Reading a Nanobody Interface, Mutation by Mutation

The target in this chapter is the bacterial enzyme pyrimidine/purine nucleoside phosphorylase, and the binder is a nanobody, a single antibody domain of 118 residues. The chosen site poses a mixed chemical problem. It lies mostly on strands, where aromatic rings sit among serines, threonines and asparagines, with acidic and basic side chains close by. A binder must cover the greasy rings, give the polar groups hydrogen-bonding partners, and set its own charges against opposite ones. Structures and outcomes alike were computed by a structure prediction model; no experiment has confirmed them.

Target sequence: MIAVNQYFEGKVKSMSFENSQGQVTSGVMDVGEYTFSTTKNELMQVICGELSVKLAGQDSYSSYPSGTEFTVAANAEFEVSVKQQTAYLCFYR

Starting binder sequence: QVKLEESGGGLVQAGGSLRLSCAASGSTRSLDAMGWFRQAPGKEREFVADISIRGGRTYYADSVKGRFTIYRDNYKNTVYLQMNSLKPEDTAVYYCNAANIRGDLNYWGQGTQVTVSS

Structure prediction before any mutation:
């Protein structure tokens, strides 16, 4: 019923589902550097750990520790630097 | 809206080489990764290798490191898997995968058979 997807030799693993809050992805990123793209607006919540994120149009990375969140515009690219395994939720708007 | 076409499979003797190709067409700008999985009879599908589209970083399963090389031709949206020093345990159907990771969108090819005889 709920599929687990993995990417980059399992460095990113995720599960997607839909509930009253819309489409949601729950995932974990291993230590590494990643570049992602979006198709919809995303709200990213950092649940456990920390993501360093450089959004489109920014010159540098910003830190998002546990309990923080950030948004990414649709049809954009963003970079993520991960220094410890980090759990997140992603809501698609 | 992404279509994947694999080619390059076949029968080869142990120690030999094959090169698999996977061409992506359609809405390919949204892809973050392309790569290969394989499934042997009676086993679960397993990761082989993938490449990050925008960063070019490559990732390999331990069982194929040093023998397989994944690389990409950006102009043709095509990913290749060069398989060297093939072993009978590499026998499987190889599936191309392409993904938009943040959207958790995964596209799969139909598979190409690789058979390595001893």
């Amino acid at each position: 019923m709920i599929a687990v997807n993995q990417y980059f030799e399992g460095k990113v693993k995720s599960m997607s589902f839909e509930n009253s809050q819309g489409q949601v992805t729950s995932g974990v990123m291993d230590v590494g550097e990643y570049t992602f793209s979006t198709t919809k607006n995303e709200l990213m919540q950092v649940i456990c750990g920390e993501l360093s994120v450089k959004l489109a149009g920014q010159d540098s990375y910003s830190s998002y520790p546990s309990g923080t969140e950030f948004t990414v515009a649709a049809n954009a690219e963003f970079e993520v630097s991960v220094k410890q395994q980090t759990a997140y939720l992603c809501f698609y708007r | 809206q992404v279509k994947l076409e694999e080619s390059g499979g076949g029968l080869v003797q142990a120690g030999g080489s094959l090169r698999l190709s996977c061409a992506a067409s359609g809405s390919t700008r949204s892809l973050d990764a392309m790569g290969w999985f394989r499934q042997a009879p009676g086993k679960e599908r397993e990761f082989v290798a993938d490449i990050s589209i925008r960063g070019g970083r490559t990732y390999y399963a331990d069982s194929v490191k040093g023998r397989f090389t994944i690389y990409r031709d950006n102009y043709k949206n095509t990913v290749y898997l060069q398989m060297n020093s093939l072993k009978p345990e590499d026998t499987a159907v190889y599936y191309c995968n392409a993904a938009n990771i943040r959207g958790d969108l995964n596209y799969w090819g139909q598979g190409t058979q690789v058979t390595v005889s001893s």

Residues are numbered sequentially along each chain as shown, not by an antibody scheme.

In the starting design, all three binding loops (CDRs) took part. In CDR1, the side chain of binder Asp32 hydrogen-bonded to target Ser37 and lay against target Phe36. In CDR2, Asp50, Ser52 and Tyr59 met target Phe8, while Arg54 formed a salt bridge with target Glu77. In CDR3, Ile101 lay among target Tyr7, Phe8 and Phe36, Arg102 paired with target Glu42, and Asp104 and Asn106 hydrogen-bonded to polar target groups. Each mutant below was built on the running best, which at first was this starting design.

1. The first mutation was glycine 103 to glutamate, in the binder's CDR3. The mutant was predicted to be a far stronger binder than the running best, and it became the new one. Gly103 had only brushed target Gln23 and Tyr92. Glu103 hydrogen-bonded to target Gln23 and Thr39, lay against Lys40 and Tyr92, and formed a salt bridge with Lys40. Binder Asn106 also gained a hydrogen bond to target Asn5. The likely reason is that an acidic side chain found a basic partner where glycine had nothing to offer.

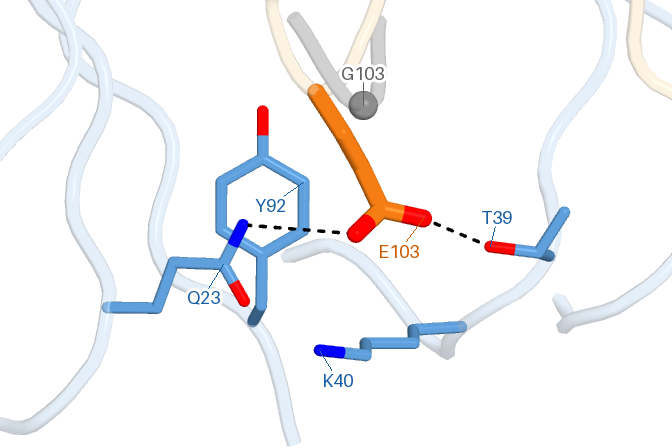
Glycine 103 to glutamate, with the old side chain in gray, the new one in orange, and target residues Gln23, Thr39, Lys40 and Tyr92 in blue. Each close-up shows one of several predicted models, with close polar atoms joined by dashes; the text goes by what most predictions agree on, which may be fewer bonds.

2. The next mutant carried two CDR3 mutations, arginine 102 to proline and aspartate 104 to asparagine. Predicted binding affinity following the pair turned out higher, and both were carried forward. Pro102 gave up the salt bridge with target Glu42 but stayed against Phe36 and Phe78 and kept its backbone hydrogen bond to Tyr92. Asn104 kept the hydrogen bonds to target Asn5, Tyr7, Ser14 and Ser16. Nearby, binder Asn100 gained hydrogen bonds to Ser37, while Glu103 lost its salt bridge with Lys40. Proline's stiffness may have helped hold the loop in place, but the two mutations were not separated.

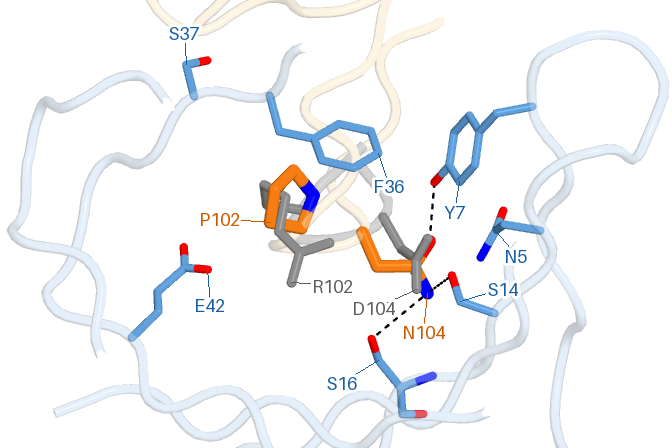
Arginine 102 to proline and aspartate 104 to asparagine, near target residues Asn5, Tyr7, Ser14, Ser16, Phe36, Ser37 and Glu42.

3. It was asparagine 100 to glutamate, again in CDR3, that was evaluated next. The resulting mutant was predicted to be a looser binder of the target than the running best, which stayed as it was. The side chain of Asn100 had hydrogen-bonded to target Ser37, both to its side chain and to its backbone. Glu100 made neither bond and only grazed Thr39. Binder Glu103 also lost contacts with target Thr39, Lys40 and Glu42. The loss of the hydrogen bonds to Ser37 probably accounts for much of the drop.

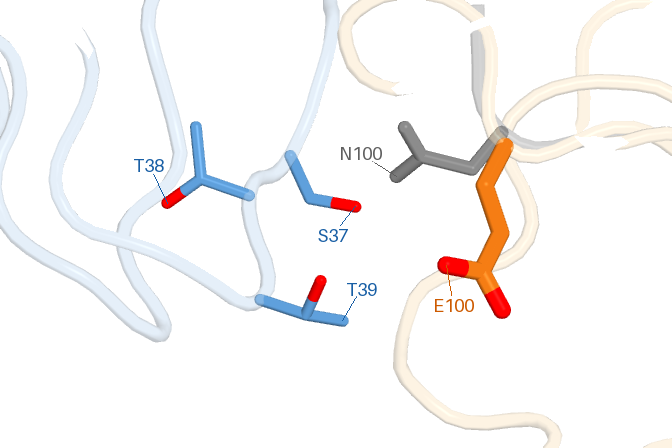
Asparagine 100 to glutamate, near target residues Ser37, Thr38 and Thr39.

4. Three mutations then came together: glycine 55 to serine in CDR2, and asparagine 100 to glutamate and leucine 105 to isoleucine in CDR3. From what the model said, the combination likely enhanced binding, and all three were carried forward. The contacts do not explain why. Position 55 touched no target residue before or after, and Ile105 only skimmed Tyr7, as Leu105 had. Glu100 again lost the hydrogen bonds to Ser37, though binder Asn104 now also lay against target Ser14 and Thr25. Since glutamate 100 alone had been predicted to weaken binding, the other two mutations presumably more than made up for it, singly or together.

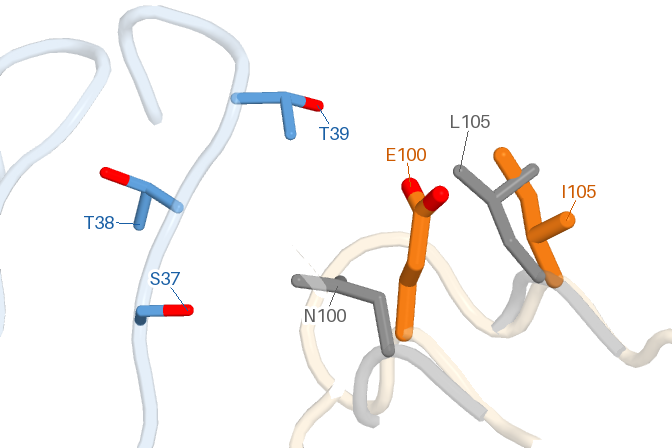
Asparagine 100 to glutamate and leucine 105 to isoleucine, near target residues Ser37, Thr38 and Thr39.

5. This mutant joined tyrosine 59 to phenylalanine, in CDR2, with asparagine 106 to histidine, in CDR3. Its affinity probably sank far below the running best, and neither mutation was kept. Phe59 still lay against target Phe8 and Lys11, as Tyr59 had. His106 kept the hydrogen bond to Tyr7 and added one to Asn5. Binder Asn104, however, lost its packing against target Ser14 and Thr25. The direct contacts therefore do not account for so large a fall, and the two mutations cannot be told apart.

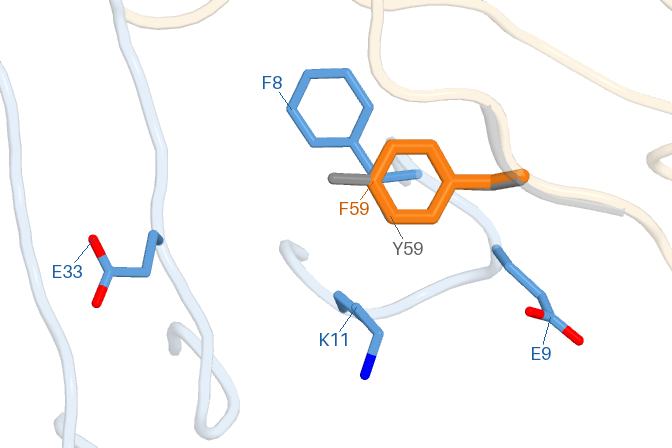
Tyrosine 59 to phenylalanine, near target residues Phe8, Glu9, Lys11 and Glu33.

6. Here aspartate 32 to leucine, in CDR1, was paired with isoleucine 51 to methionine, in CDR2. Next to the running best, the mutant was predicted to bind the target far worse, and it was set aside. Asp32 had hydrogen-bonded through its side chain to Ser37 and lain against Phe36, whereas Ile51 had no steady target contact. The model could not place the mutant with confidence, so no new contacts can be read. Leucine's inability to form those hydrogen bonds is a plausible cause.

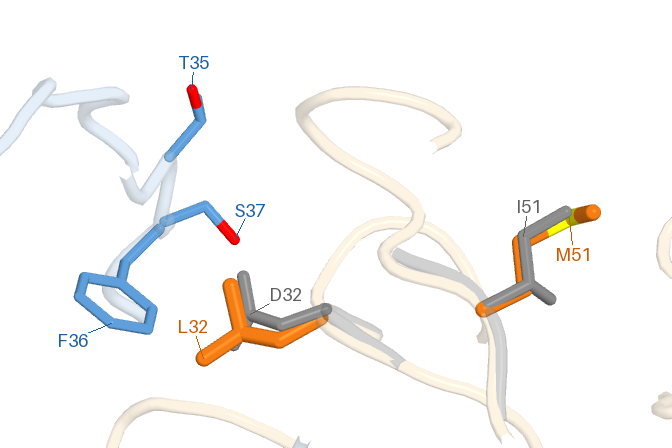
Aspartate 32 to leucine and isoleucine 51 to methionine, laid onto the earlier design's pose near target residues Thr35, Phe36 and Ser37.

7. Three CDR3 mutations were combined: isoleucine 101 to arginine, glutamate 103 to threonine, and asparagine 104 to aspartate. The mutant was predicted to be a far weaker binder than the running best, which was retained. Ile101 had sat among target Tyr7, Phe8 and Phe36, Glu103 had hydrogen-bonded to Thr39, and Asn104 had served Asn5, Tyr7, Ser14 and Ser16. The mutant's position on the target was too uncertain to show what replaced these contacts. Placing arginine's charge among aromatic rings was probably costly, though the other two changes may share the blame.

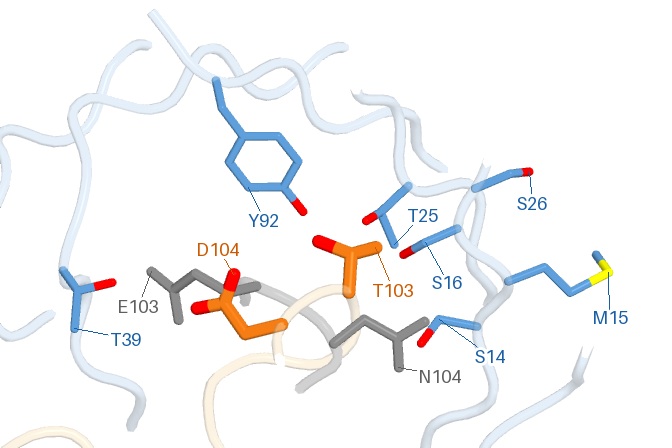
Glutamate 103 to threonine and asparagine 104 to aspartate, laid onto the earlier design's pose near target residues Ser14, Met15, Ser16, Thr25, Ser26, Thr39 and Tyr92.

8. One mutation in each CDR made up the next mutant: aspartate 32 to asparagine, aspartate 50 to phenylalanine, and asparagine 104 to arginine. Predicted affinity following the three turned out far lower, and none was kept. Asp32 had bonded to Ser37, the side chain of Asp50 to the backbone of Phe8, and Asn104 to its four polar partners. No trustworthy placement emerged for the mutant. Phenylalanine's side chain cannot hydrogen-bond as Asp50's did, which may be part of the cause, but the effects were not separated.

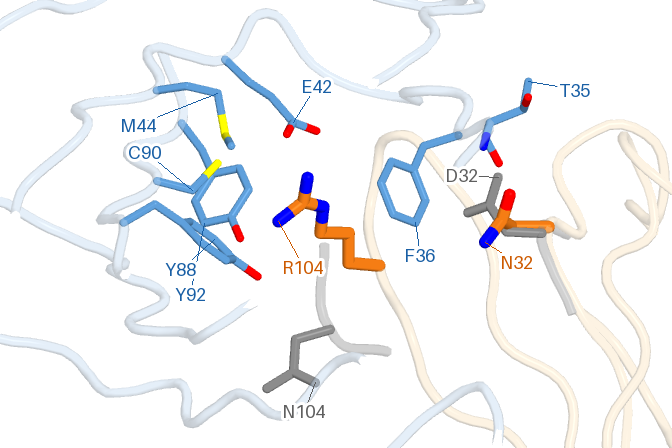
Asparagine 104 to arginine and aspartate 32 to asparagine, laid onto the earlier design's pose near target residues Thr35, Phe36, Glu42, Met44, Tyr88, Cys90 and Tyr92.

9. Arginine 57 to isoleucine, in CDR2, was evaluated alongside isoleucine 101 to valine and asparagine 104 to aspartate, in CDR3. The resulting mutant was predicted to be a much looser binder of the target than the running best, which stood. Ile57 lost a faint contact with Glu33. Val101 kept Tyr7 and Phe36 but exchanged Phe8 for Val12. Asp104 kept every hydrogen bond of Asn104 and added more at Ser16. The backbone hydrogen bond of Pro102 moved from Tyr92 to Tyr88. Valine's smaller side chain may have filled the space less well, but the contacts alone do not explain the size of the loss.

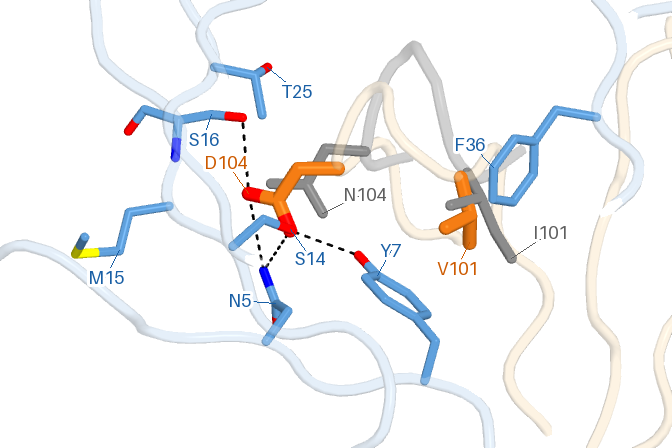
Asparagine 104 to aspartate and isoleucine 101 to valine, near target residues Asn5, Tyr7, Ser14, Met15, Ser16, Thr25 and Phe36.

10. Aspartate 32 to glutamine, in CDR1, was tried alone. From what the model said, it likely diminished binding severely, and the running best was unchanged. The lost residue was the one that hydrogen-bonded to Ser37 and lay against Phe36. With glutamine there, the model no longer settled on a dependable pose. Glutamine can hydrogen-bond, so its greater length and missing negative charge are the likelier problems.

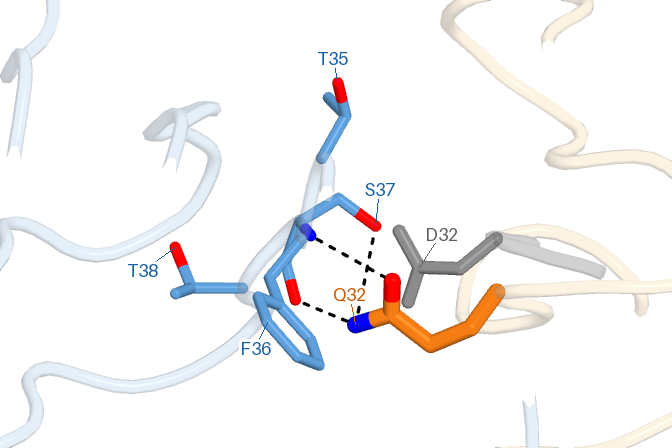
Aspartate 32 to glutamine, near target residues Thr35, Phe36, Ser37 and Thr38.

11. The same position was then changed from aspartate 32 to threonine, again alone. The mutant's affinity probably sank far below the running best, and the mutation was dropped. The contacts at stake were again those with Ser37 and Phe36, and again the complex could not be modelled reliably. Threonine is polar but uncharged, so the loss of aspartate's negative charge may matter here too.

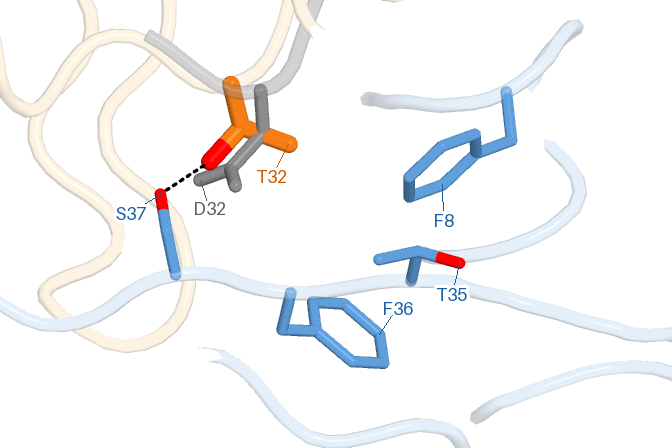
Aspartate 32 to threonine, near target residues Phe8, Thr35, Phe36 and Ser37.

12. Arginine 57 to asparagine, in CDR2, was combined with asparagine 104 to leucine, in CDR3. Next to the running best, the mutant was predicted to bind the target far worse, and it was not adopted. Arg57 had made only a faint contact with Glu33, whereas Asn104 had hydrogen-bonded to Asn5, Tyr7, Ser14 and Ser16. The prediction gave no firm interface for comparison. Leucine cannot replace those hydrogen bonds with its side chain, a likely reason for the fall, though position 57 changed as well.

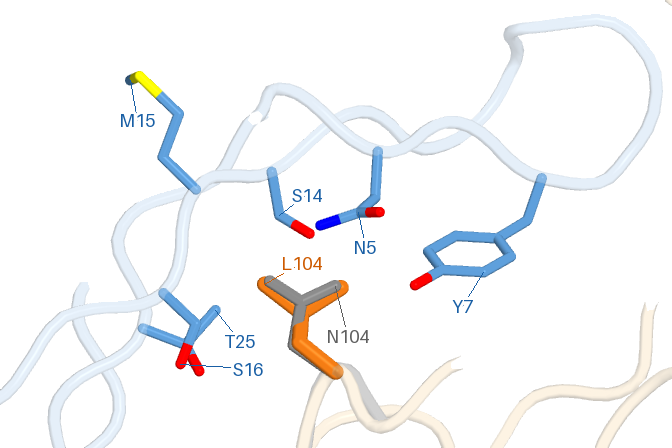
Asparagine 104 to leucine, near target residues Asn5, Tyr7, Ser14, Met15, Ser16 and Thr25.

13. Two CDR2 mutations came next, serine 52 to asparagine and tyrosine 59 to valine. The mutant was predicted to be a far weaker binder than the running best, which remained in place. Asn52 still lay against target Phe8, as Ser52 had. Val59 left Phe8 and Lys11 and touched Glu9 instead. The loss of tyrosine's broad ring beside Phe8 is a reasonable explanation, but asparagine 52 cannot be cleared.

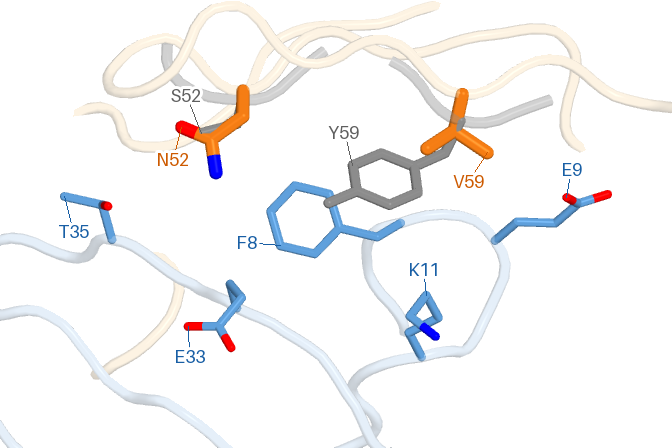
Tyrosine 59 to valine and serine 52 to asparagine, near target residues Phe8, Glu9, Lys11, Glu33 and Thr35.

14. Serine 30 to threonine, in CDR1, was joined to serine 52 to tryptophan, in CDR2. Predicted affinity following the pair turned out far lower, and both were discarded. Ser30 had only skirted Ser37 and Thr39, while Ser52 had lain directly against Phe8. The mutant could not be positioned with any certainty. Tryptophan is much larger than serine and may not have fitted in so close a contact.

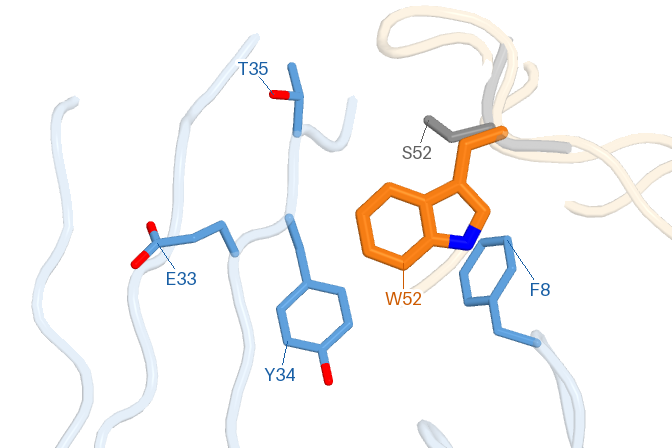
Serine 52 to tryptophan, near target residues Phe8, Glu33, Tyr34 and Thr35.

15. Serine 30 to alanine, arginine 54 to histidine and isoleucine 101 to phenylalanine, one in each CDR, were evaluated together. The resulting mutant was predicted to be a far looser binder of the target than the running best, which was kept. Arg54 had held a salt bridge with Glu77 and a hydrogen bond to Ser37, and Ile101 had nestled among Tyr7, Phe8 and Phe36. No secure pose showed what became of them. Histidine is shorter and less reliably charged than arginine, so a weakened link to Glu77 is one possible cause among three changes.

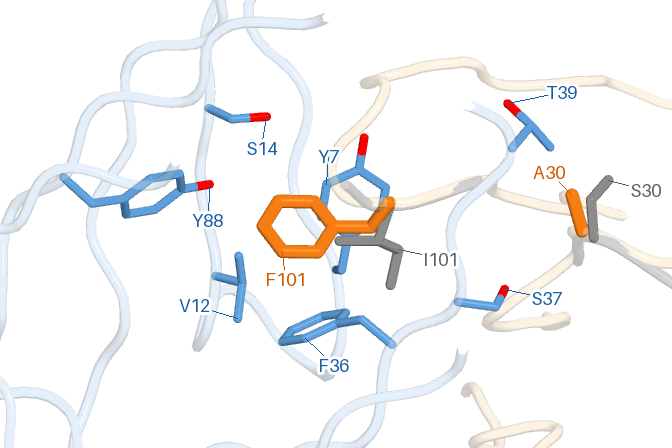
Isoleucine 101 to phenylalanine and serine 30 to alanine, near target residues Tyr7, Val12, Ser14, Phe36, Ser37, Thr39 and Tyr88.

16. CDR2 was changed twice more, by serine 52 to methionine and tyrosine 59 to glutamate. From what the model said, the pair likely diminished binding greatly, and the running best stood. Ser52 had touched Phe8, and Tyr59 had covered both Phe8 and Lys11. The new arrangement was too poorly defined to interpret. Glutamate could in principle attract Lys11, but it has no ring to lay against Phe8, which may have outweighed any gain.

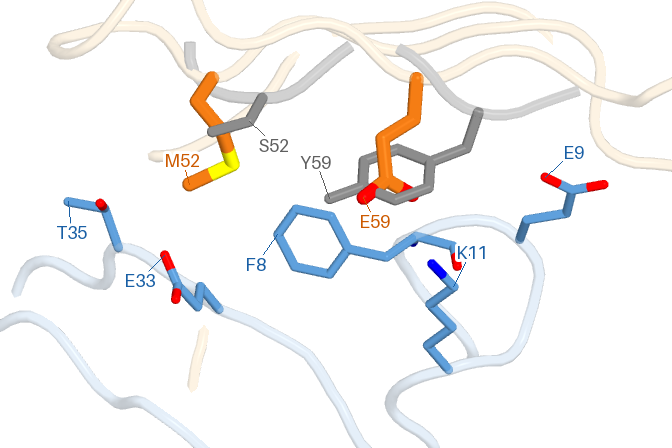
Tyrosine 59 to glutamate and serine 52 to methionine, near target residues Phe8, Glu9, Lys11, Glu33 and Thr35.

17. Arginine 29 to isoleucine, in CDR1, was tried alone. The mutant's affinity probably stayed about level with the running best, which was left unchanged. Arg29 had come only marginally near target Ser37, and Ile29 made no steady contact at all. With so little interaction to lose, a near-neutral result is what one would expect.

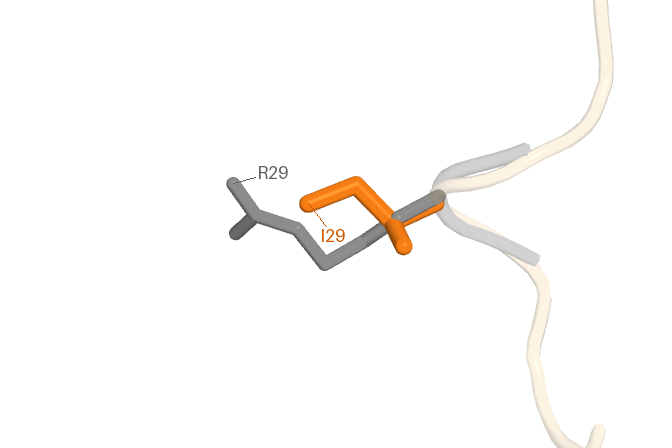
Arginine 29 to isoleucine, with no target residue close enough to be drawn.

18. Two CDR1 mutations followed, arginine 29 to glycine and aspartate 32 to glutamate. Next to the running best, the mutant was predicted to bind the target far worse, and it was rejected. Arg29 had contributed little, but Asp32 had bonded to Ser37 and lain against Phe36. The model offered no convincing placement. Glutamate keeps the negative charge, so its extra length may be what this spot could not accept, although glycine 29 might also have loosened the loop.

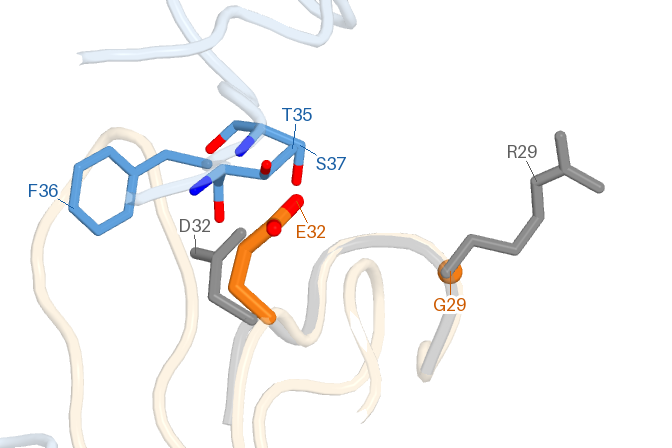
Aspartate 32 to glutamate and arginine 29 to glycine, laid onto the earlier design's pose near target residues Thr35, Phe36 and Ser37.

19. The mutant here combined aspartate 32 to valine, arginine 54 to threonine and asparagine 106 to valine, one in each CDR. It was predicted to be a far weaker binder than the running best, which was again retained. Val32 still lay against Phe36 but lost both hydrogen bonds to Ser37. Thr54 hydrogen-bonded to the backbone of Thr35 but lost the salt bridge with Glu77. Val106 touched Asn5 and Tyr7 without the former hydrogen bond to Tyr7. The shared loss of polar and charged partners probably explains the fall, though not how much each mutation contributed.

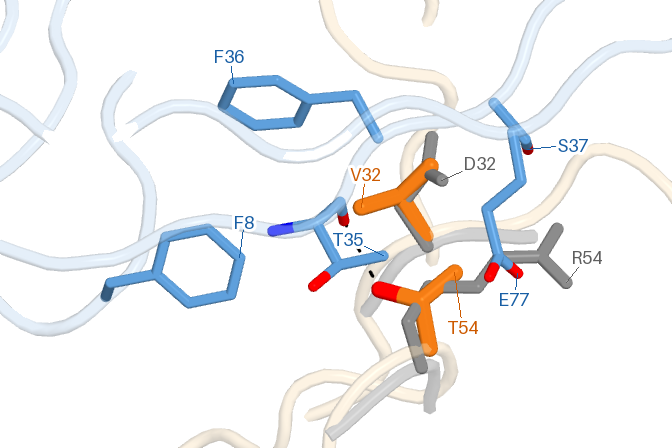
Aspartate 32 to valine and arginine 54 to threonine, near target residues Phe8, Thr35, Phe36, Ser37 and Glu77.

The best design overall was the mutant from trial 4, predicted to bind far better than the starting design. It carried serine 55, glutamate 100, proline 102, glutamate 103, asparagine 104 and isoleucine 105.

Final binder sequence: QVKLEESGGGLVQAGGSLRLSCAASGSTRSLDAMGWFRQAPGKEREFVADISIRSGRTYYADSVKGRFTIYRDNYKNTVYLQMNSLKPEDTAVYYCNAAEIPENINYWGQGTQVTVSS

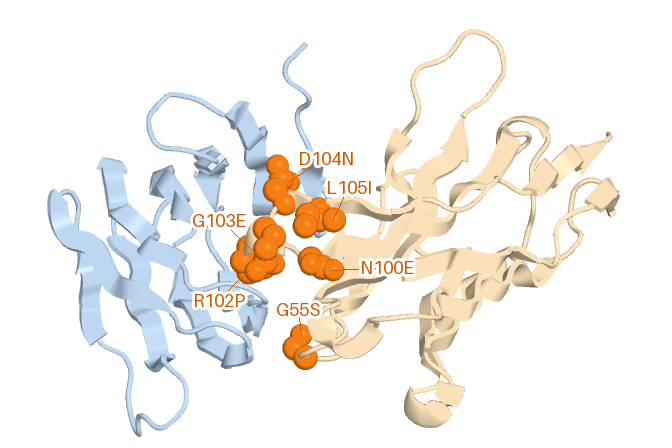
The whole final complex, with the target in pale blue, the binder in pale orange, and the side chains that differ from the start as orange spheres.

What This Target Wants from a Binder

The predictions favored, above all, aspartate at position 32, facing target Ser37 and Phe36. All six replacements fared far worse, and glutamine and threonine did so alone. Neither a neutral side chain nor the longer glutamate was an adequate substitute.

Position 103 favored an acidic side chain over glycine, the clearest single gain. Proline 102 and asparagine 104 were favored as a pair. Asparagine 104 served a polar cluster of Asn5, Tyr7, Ser14 and Ser16, and mutants with aspartate, arginine or leucine there all fell, always in company with other changes.

Around target Phe8, the predictions favored a small serine at 52, tyrosine at 59 and isoleucine at 101, the last also meeting Tyr7 and Phe36. Every mutant altered at these positions fell sharply, but none was changed there alone. The same caution applies to arginine 54, which paired with Glu77, to aspartate 50, which bonded to the backbone of Phe8, and to asparagine 106, which bonded to Tyr7.

Position 100 depended on its surroundings: glutamate was unfavorable alone, yet part of the best design alongside serine 55 and isoleucine 105. Position 29 lay at the edge and accepted isoleucine with little change.

The predictions thus advise against uncharged side chains at 32, charge among the aromatic rings, and bulk at 52. They also warn against judging a mutant by its contacts alone, since some kept most of theirs and still fell far behind.